# Mutating a minibinder against lipid-A-disaccharide synthase

The target was lipid-A-disaccharide synthase from Bacillota, possibly just one domain of it, with this sequence: MKKVSILLVGGIRDEKAAKIIQNLKSGLSQREINADVQFVNTYKTQDLSIFEDKMDMVVTAGTAAIQTKLPVIQGLCLLYPWMGMDKLYQDIEKNIK

The starting design was a helical minibinder of 83 residues: QSLNGRLYDFIFASFLKLESQGKTPIEIGEIVKERVKVLIPLAKRGVIRSAGSKEMKDLLKTLKQRKKRLEQFIKEEEAEANN

This is the structural model for those sequences.
Amino acid sequence: MKKVSILLVGGIRDEKAAKIIQNLKSGLSQREINADVQFVNTYKTQDLSIFEDKMDMVVTAGTAAIQTKLPVIQGLCLLYPWMGMDKLYQDIEKNIK
Amino acid sequence: QSLNGRLYDFIFASFLKLESQGKTPIEIGEIVKERVKVLIPLAKRGVIRSAGSKEMKDLLKTLKQRKKRLEQFIKEEEAEANN
């Protein structure tokens, strides 16, 4: 099982982020990916530099522009699953080291 | 680019446009649902005209899944709005 660390970034409440993390980890586990997901609330923090040495990629739960050295993956489907989840999983897979 | 990839891009672009117009998540969900409903019979005809090609069958399956997920999303959003 592949291991990955994902920084989830968005302007969402912690309770919603927790549900999103659970669903994301479950969906990735079905694709044989063990994800460690940490949430950053953009209302509280805009500087992501302290995470850049620790995390493999950023997944956004929103439309805000994110400045980082990490690969940035659009994750709007985490908020609106009807858009389809497969592209998100594929984009994550492409960025596993 | 696959037909499912084009569908994803269409839905994503539709979301961004509708959001920029100030529409709520429920309003966006209803609009996108109606578009998907219009596409389903077109995809069914596409399956017939392509002699059951895998690409057209996959598109039809995806459209039906999107419609179902949209219906569920709207119900959940309405339940939250009504307390």

The site centered on the target's Leu76, Tyr80, Trp82 and Met83, a largely hydrophobic patch flanked by Gln74 and Lys87. The binder met it with Tyr8, Ile11, Phe12 and Phe15 from helix 1, Ile28 and Val32 from helix 2, and Arg66, Arg69, Leu70 and Phe73 from helix 3.

All structures here were modeled, so every binding effect is a prediction rather than a measurement. Each mutant changed one binder residue in the running best, initially the starting design, and was compared with it.

## Phe73→Met

Phe73, on binder helix 3, rested against the target's Tyr80 and Trp82. In silico, Phe73→Met sharply lowered affinity. The mutant could not be placed reliably on the target, so its contacts were unknown. A flexible chain may be a poor substitute for a flat ring beside two aromatic residues.

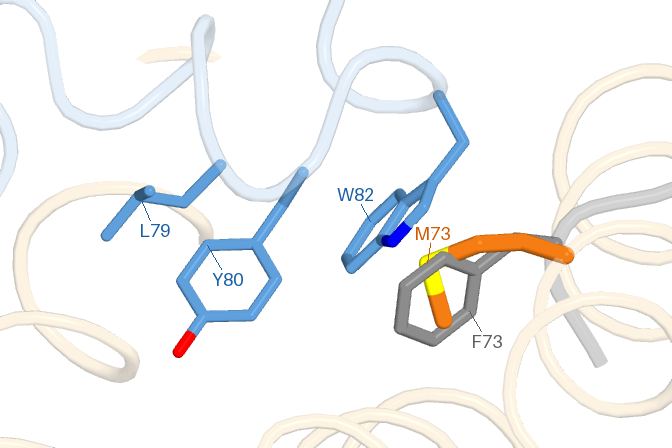
Phe73→Met, with the old side chain in gray, the new one in orange, and the target's Leu79, Tyr80 and Trp82 in blue. These views use one predicted model apiece and draw its polar contacts as dashes; some don't hold up in repeat predictions, and the text doesn't count them.

## Phe15→Trp

Phe15, on helix 1, touched the target's Leu76, Tyr80, Trp82 and Met83. Phe15→Trp left the design a much weaker binder in the prediction. No dependable binding arrangement emerged, and one possibility is that the double ring was too bulky for this central position.

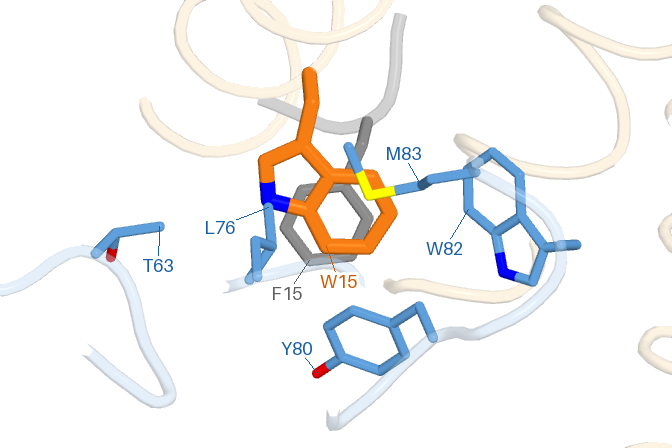
Phe15→Trp amid the target's Thr63, Leu76, Tyr80, Trp82 and Met83.

## Tyr8→Trp

Earlier on helix 1, Tyr8 lay against the target's Met83 and Lys87. The Tyr8→Trp mutation compromised predicted affinity. The modeled complex was too uncertain to show why, though the result suggested that being aromatic was not enough here.

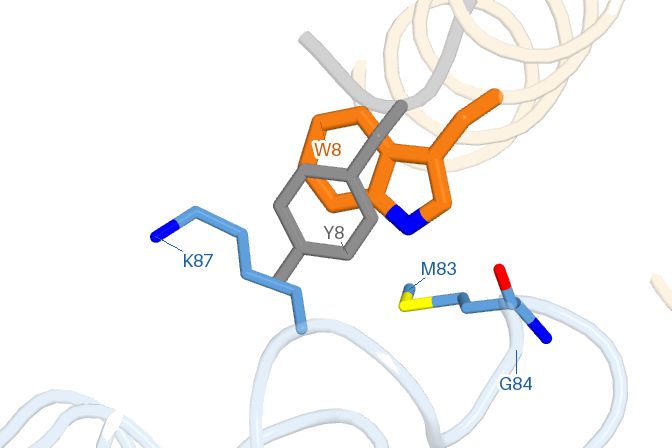
Tyr8→Trp beside the target's Met83, Gly84 and Lys87.

## Phe15→Asn

Phe15→Asn put a small polar amide where the ring had met the target's Leu76, Tyr80, Trp82 and Met83. Against the running best, this mutant was predicted to bind worse. Its placement was unclear, but an amide would probably find few hydrogen-bond partners on so greasy a surface.

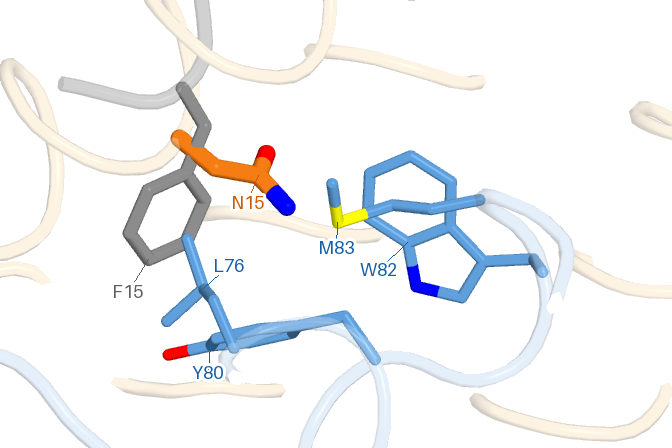
Phe15→Asn with the target's Leu76, Tyr80, Trp82 and Met83.

## Phe15→Val

Phe15→Val offered the same target residues a small, branched hydrocarbon. The computed verdict was a greatly improved binder, and it became the running best.

Val15 kept contact with the target's Leu76, Tyr80 and Trp82, but not Met83. Meanwhile, binder Leu16 reached target Leu76, and binder Glu19 settled against target Tyr80 and hydrogen-bonded to it. A compact nonpolar residue may have let its neighbors engage while keeping the patch covered.

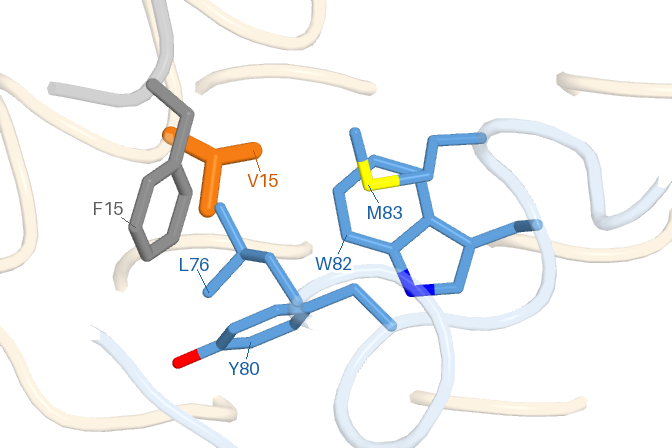
Phe15→Val among the target's Leu76, Tyr80, Trp82 and Met83.

## Ile11→Leu

Ile11, on helix 1, contacted the target's Trp82 and Met83. In the model, Ile11→Leu raised affinity, and it was carried forward with Val15. Leu11 had the same partners, and binder Val15 now reached target Met83 too. Moving the side chain's branch one carbon outward plausibly allowed a snugger fit.

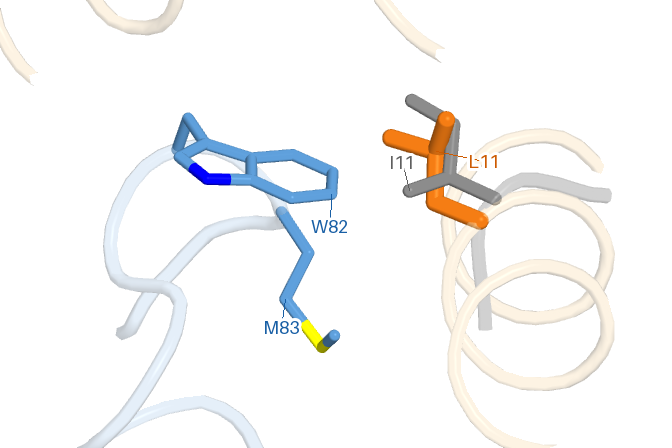
Ile11→Leu next to the target's Trp82 and Met83.

## Glu19→Trp

Glu19, on helix 1, leaned on the target's Tyr80 and formed a hydrogen bond with it. Glu19→Trp made for a far weaker predicted binder. Trp19 touched the target's loop residue Thr63 instead, which apparently did little to replace the interactions with Tyr80.

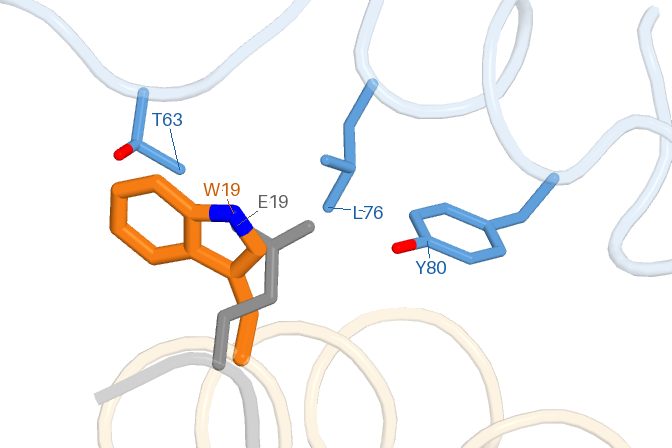
Glu19→Trp near the target's Thr63, Leu76 and Tyr80.

## Phe12→Arg

Phe12, on helix 1, spanned the target's Gln74, Leu76 and Met83. The Phe12→Arg mutation largely spared predicted affinity, but was not kept. Of those partners, Arg12 retained only Met83, perhaps using the hydrocarbon stretch of its side chain in place of the ring.

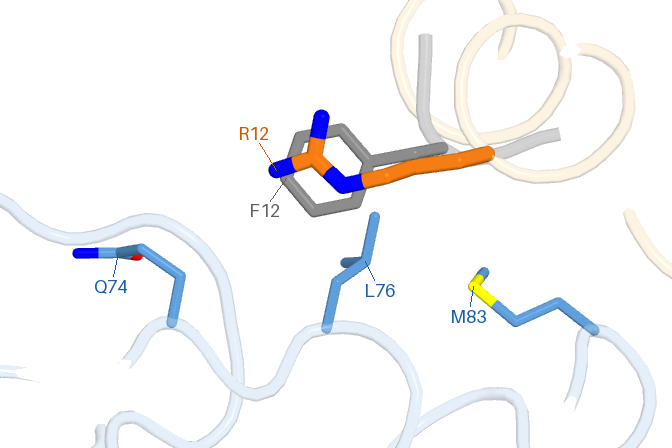
Phe12→Arg with the target's Gln74, Leu76 and Met83.

## Phe12→Val

Phe12→Val shortened the side chain facing the target's Gln74, Leu76 and Met83. Computed binding was about level with the running best, which stayed in place. Val12 reached only target Met83. Binder Ile28 also left target Trp82, and binder Glu77 lost a salt bridge to target Lys16. The contacts did not explain why these losses were tolerated.

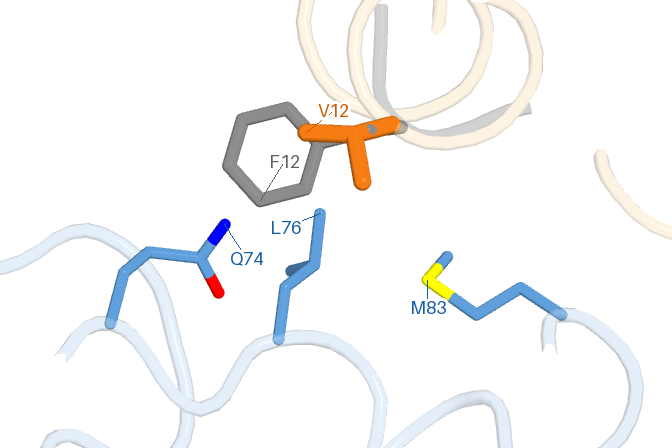
Phe12→Val beside the target's Gln74, Leu76 and Met83.

## Arg66→Trp

Arg66, on helix 3, hydrogen-bonded to the backbone of the target's Trp82 and lay against its Met83. For Arg66→Trp, the prediction was a severely impaired binder. Trp66 only grazed those residues. Binder Leu11 lost contact with both, and binder Val15 with Met83. Arginine's backbone bond may therefore have helped seat the neighboring helix as well.

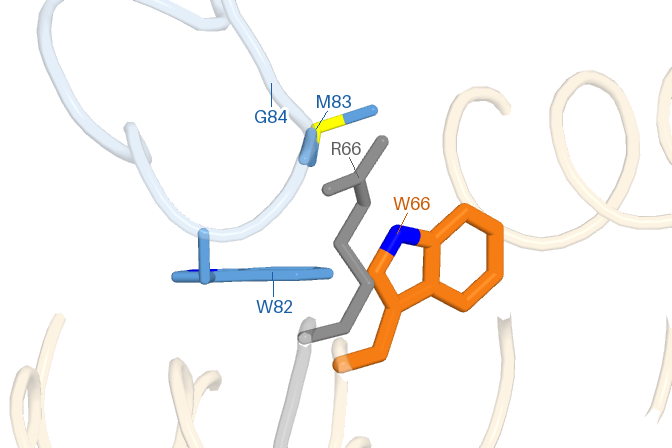
Arg66→Trp near the target's Trp82, Met83 and Gly84.

## Arg69→Glu

Arg69→Glu reversed the charge of a helix 3 residue that touched the target's Trp82. In silico, affinity rose, and Glu69 joined Leu11 and Val15 in the running best.

Glu69 still touched target Trp82, and binder Arg66 now packed against that residue too. An acid about one turn from Arg66 might have steadied it by replacing repulsion with attraction. Negative charge could also suit a site bordered by lysines.

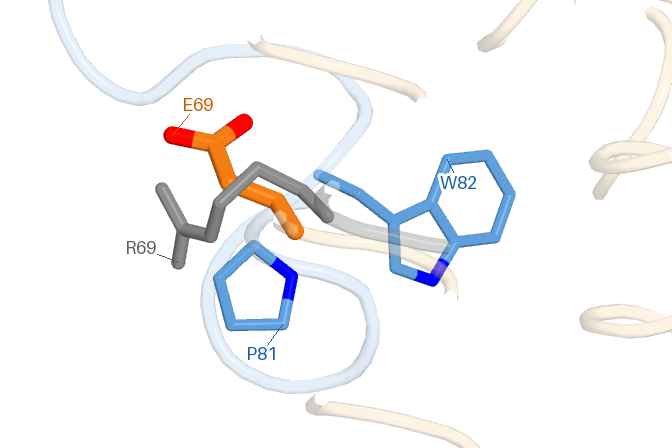
Arg69→Glu alongside the target's Pro81 and Trp82.

## Glu19→Tyr

Glu19→Tyr placed a phenol ring where glutamate had touched and hydrogen-bonded to the target's Tyr80. It left the binder weaker in the model. Tyr19 spread across the target's Gly62, Thr63, Leu76, Leu79 and Tyr80, but the hydrogen bond was gone. Binder Leu11 also lost target Trp82, and binder Glu80 lost its salt bridge to target Lys16. Broader contact seemingly did not repay those specific losses.

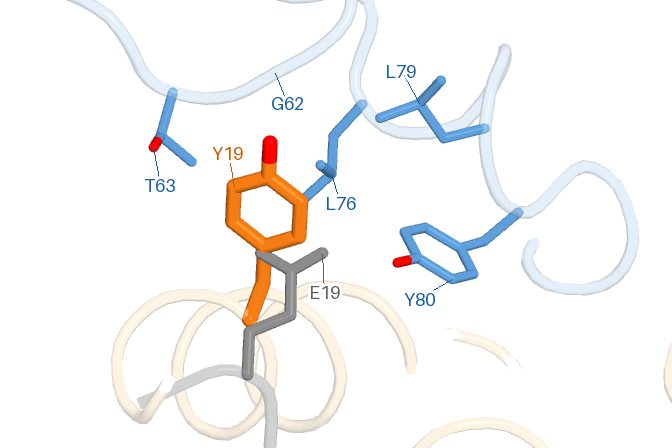
Glu19→Tyr among the target's Gly62, Thr63, Leu76, Leu79 and Tyr80.

## Phe12→Ser

Serine, small and polar, next replaced the ring covering the target's Gln74, Leu76 and Met83. The Phe12→Ser mutation reduced computed affinity. Ser12 made only glancing contact with the target's Leu76 and Met83, probably offering too little nonpolar surface to cover either.

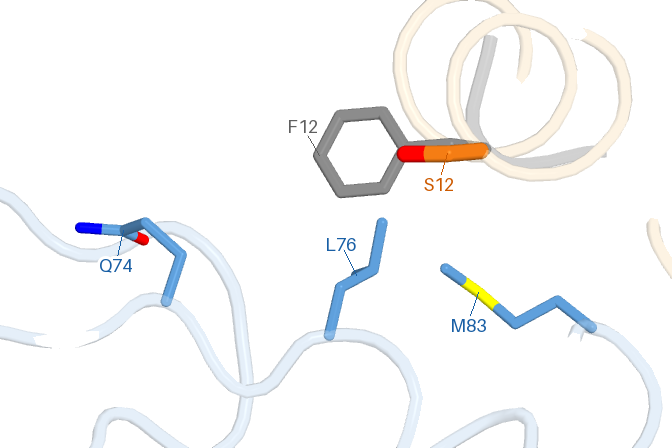
Phe12→Ser facing the target's Gln74, Leu76 and Met83.

## Phe12→Ile

Phe12→Ile swapped that same ring for a branched hydrophobic side chain. Compared with the running best, predicted binding was worse. Ile12 touched only target Met83, just as the tolerated valine and arginine had, so contacts alone did not account for the difference. Those two were tested before Arg69→Glu, which also limited the comparison.

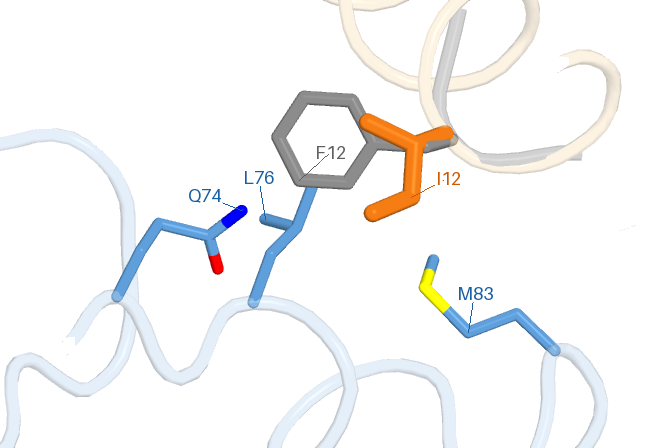
Phe12→Ile with the target's Gln74, Leu76 and Met83.

## Glu19→Gln

Glu19→Gln removed the charge from the residue hydrogen-bonded to the target's Tyr80, with little change in shape. The modeled verdict was a roughly equivalent binder, and Glu19 stayed. Gln19 no longer packed against Tyr80 but kept the hydrogen bond, suggesting that this bond mattered more than the charge.

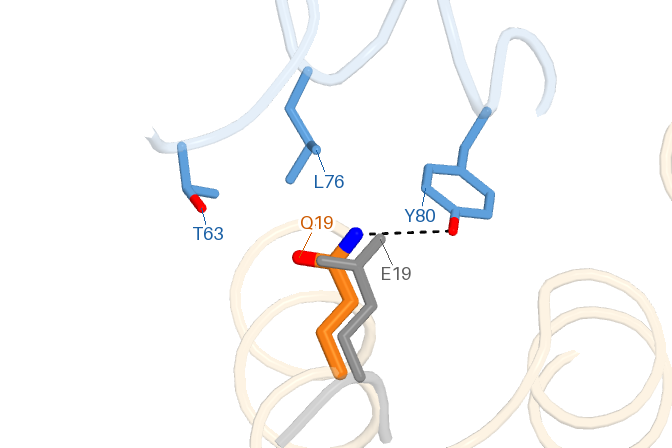
Glu19→Gln beside the target's Thr63, Leu76 and Tyr80.

## Glu76→Ile

The binder's Glu76, on helix 3, had no consistent partner on the target. In the calculations, Glu76→Ile did not appreciably alter affinity, and it was not adopted. Ile76 found no lasting contact either, so the position probably lay outside the working interface.

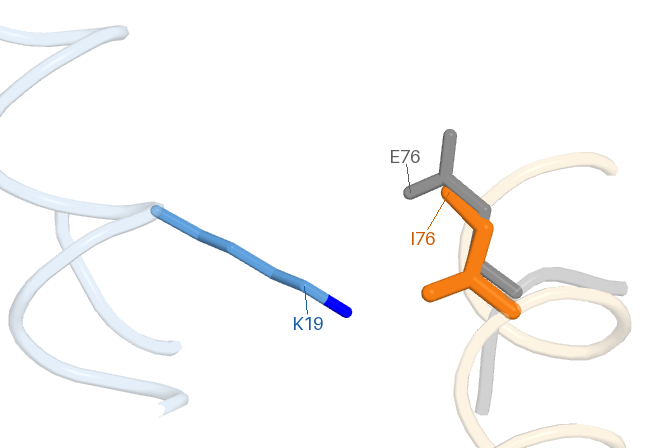
Glu76→Ile shown with the target's Lys19.

## Val15→Tyr

Val15 sat against the target's Leu76, Tyr80, Trp82 and Met83. Val15→Tyr left the design about as good a predicted binder, and valine was retained.

Tyr15 gave up target Trp82, kept the other partners and made its own hydrogen bond to Tyr80. Binder Glu19 lost both its bond and its packing with that tyrosine, and binder Ile28 lost contact with it too. The new bond may have offset these losses, which could explain why tyrosine matched valine where phenylalanine, in an earlier design, had not.

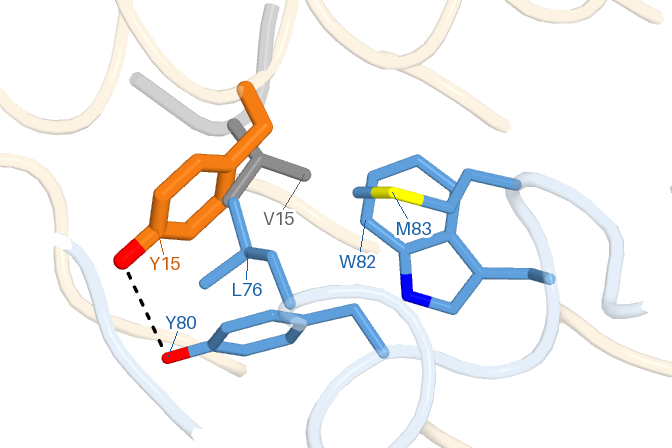
Val15→Tyr amid the target's Leu76, Tyr80, Trp82 and Met83.

## Phe73→Leu

In the running best, Phe73 contacted the target's Tyr80, Pro81 and Trp82. The Phe73→Leu mutation badly compromised predicted affinity. Leu73 held only Trp82. Binder Arg66 gained a hydrogen bond to the backbone of target Met83, while binder Glu80 lost its salt bridge to target Lys16. Together with the methionine result, this suggested that the position needed a broad aromatic face.

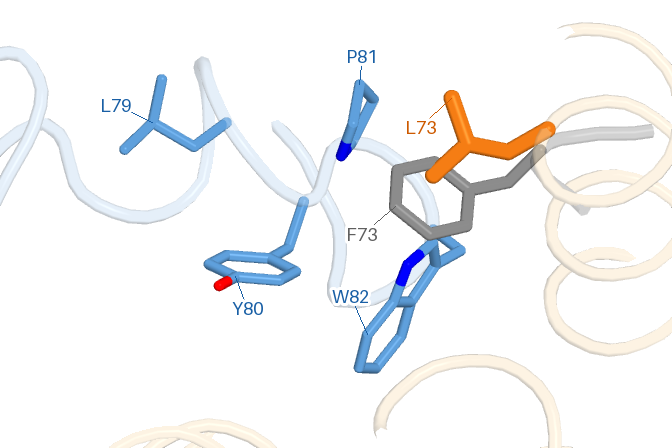
Phe73→Leu near the target's Leu79, Tyr80, Pro81 and Trp82.

## Tyr8→Gln

Tyr8→Gln put a flexible amide in place of the ring lying on the target's Met83 and Lys87. The computed result was an impaired binder. Gln8 merely brushed the target's Met83, Gly84 and Lys87, and binder Arg66 lost its contact with Met83. Since tryptophan also fell short, tyrosine's particular size and shape may have suited this spot.

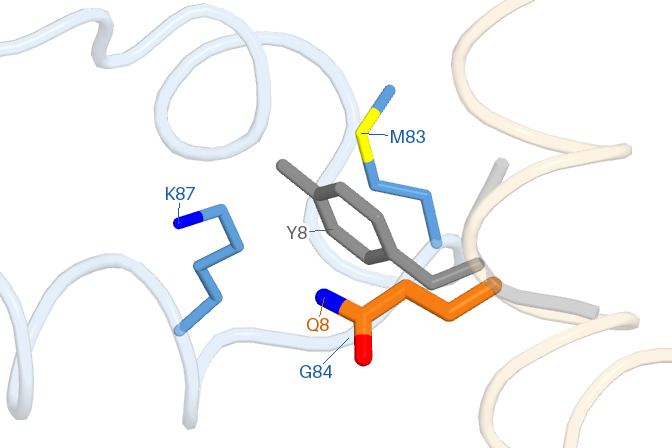
Tyr8→Gln next to the target's Met83, Gly84 and Lys87.

## Ile11→Leu, Phe15→Val and Arg69→Glu together

The overall best design carried these three mutations. It was predicted to bind far better than the start, with a confidently modeled interface.

Its sequence was: QSLNGRLYDFLFASVLKLESQGKTPIEIGEIVKERVKVLIPLAKRGVIRSAGSKEMKDLLKTLKQRKKELEQFIKEEEAEANN

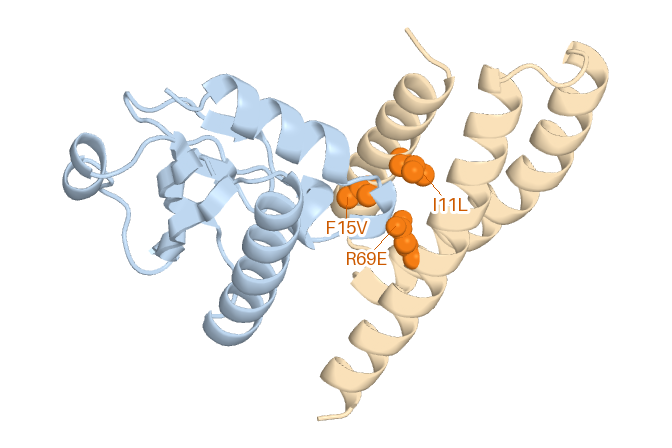
The whole final complex, with the target in pale blue, the binder in pale orange, and the side chains from Ile11→Leu, Phe15→Val and Arg69→Glu as orange spheres.

## What this target wants from a binder

The predictions favored close, mostly nonpolar packing around the target's Trp82, which all three binder helices contacted through Leu11, Val15, Ile28, Val32, Arg66, Glu69, Leu70 and Phe73. The binder's Tyr8 and Phe12 helped cover target Met83, and its Phe12 and Leu16 helped cover target Leu76. Binder Glu77 and Glu80 formed salt bridges with target Lys16, and Glu80 also with target Lys19, though neither acid was tested directly.

On helix 1, the models favored tyrosine at position 8, leucine over isoleucine at 11, and compact, nonpolar valine at 15, with a hydrogen-bonding tyrosine as an alternative. They also appeared to reward a hydrogen bond to target Tyr80, which glutamate or glutamine at 19 could supply. Position 12 accepted phenylalanine, valine or arginine, following no simple rule. On helix 3, the preferences were arginine at 66 to reach the target's backbone, glutamate over arginine at 69, and phenylalanine's ring at 73.

The predictions argued against non-aromatic replacements at 73, amides at 8 and 15, serine or isoleucine at 12, and aromatic rings at 19. Extra bulk was no shortcut, since tryptophan lowered predicted affinity at each of positions 8, 15, 19 and 66.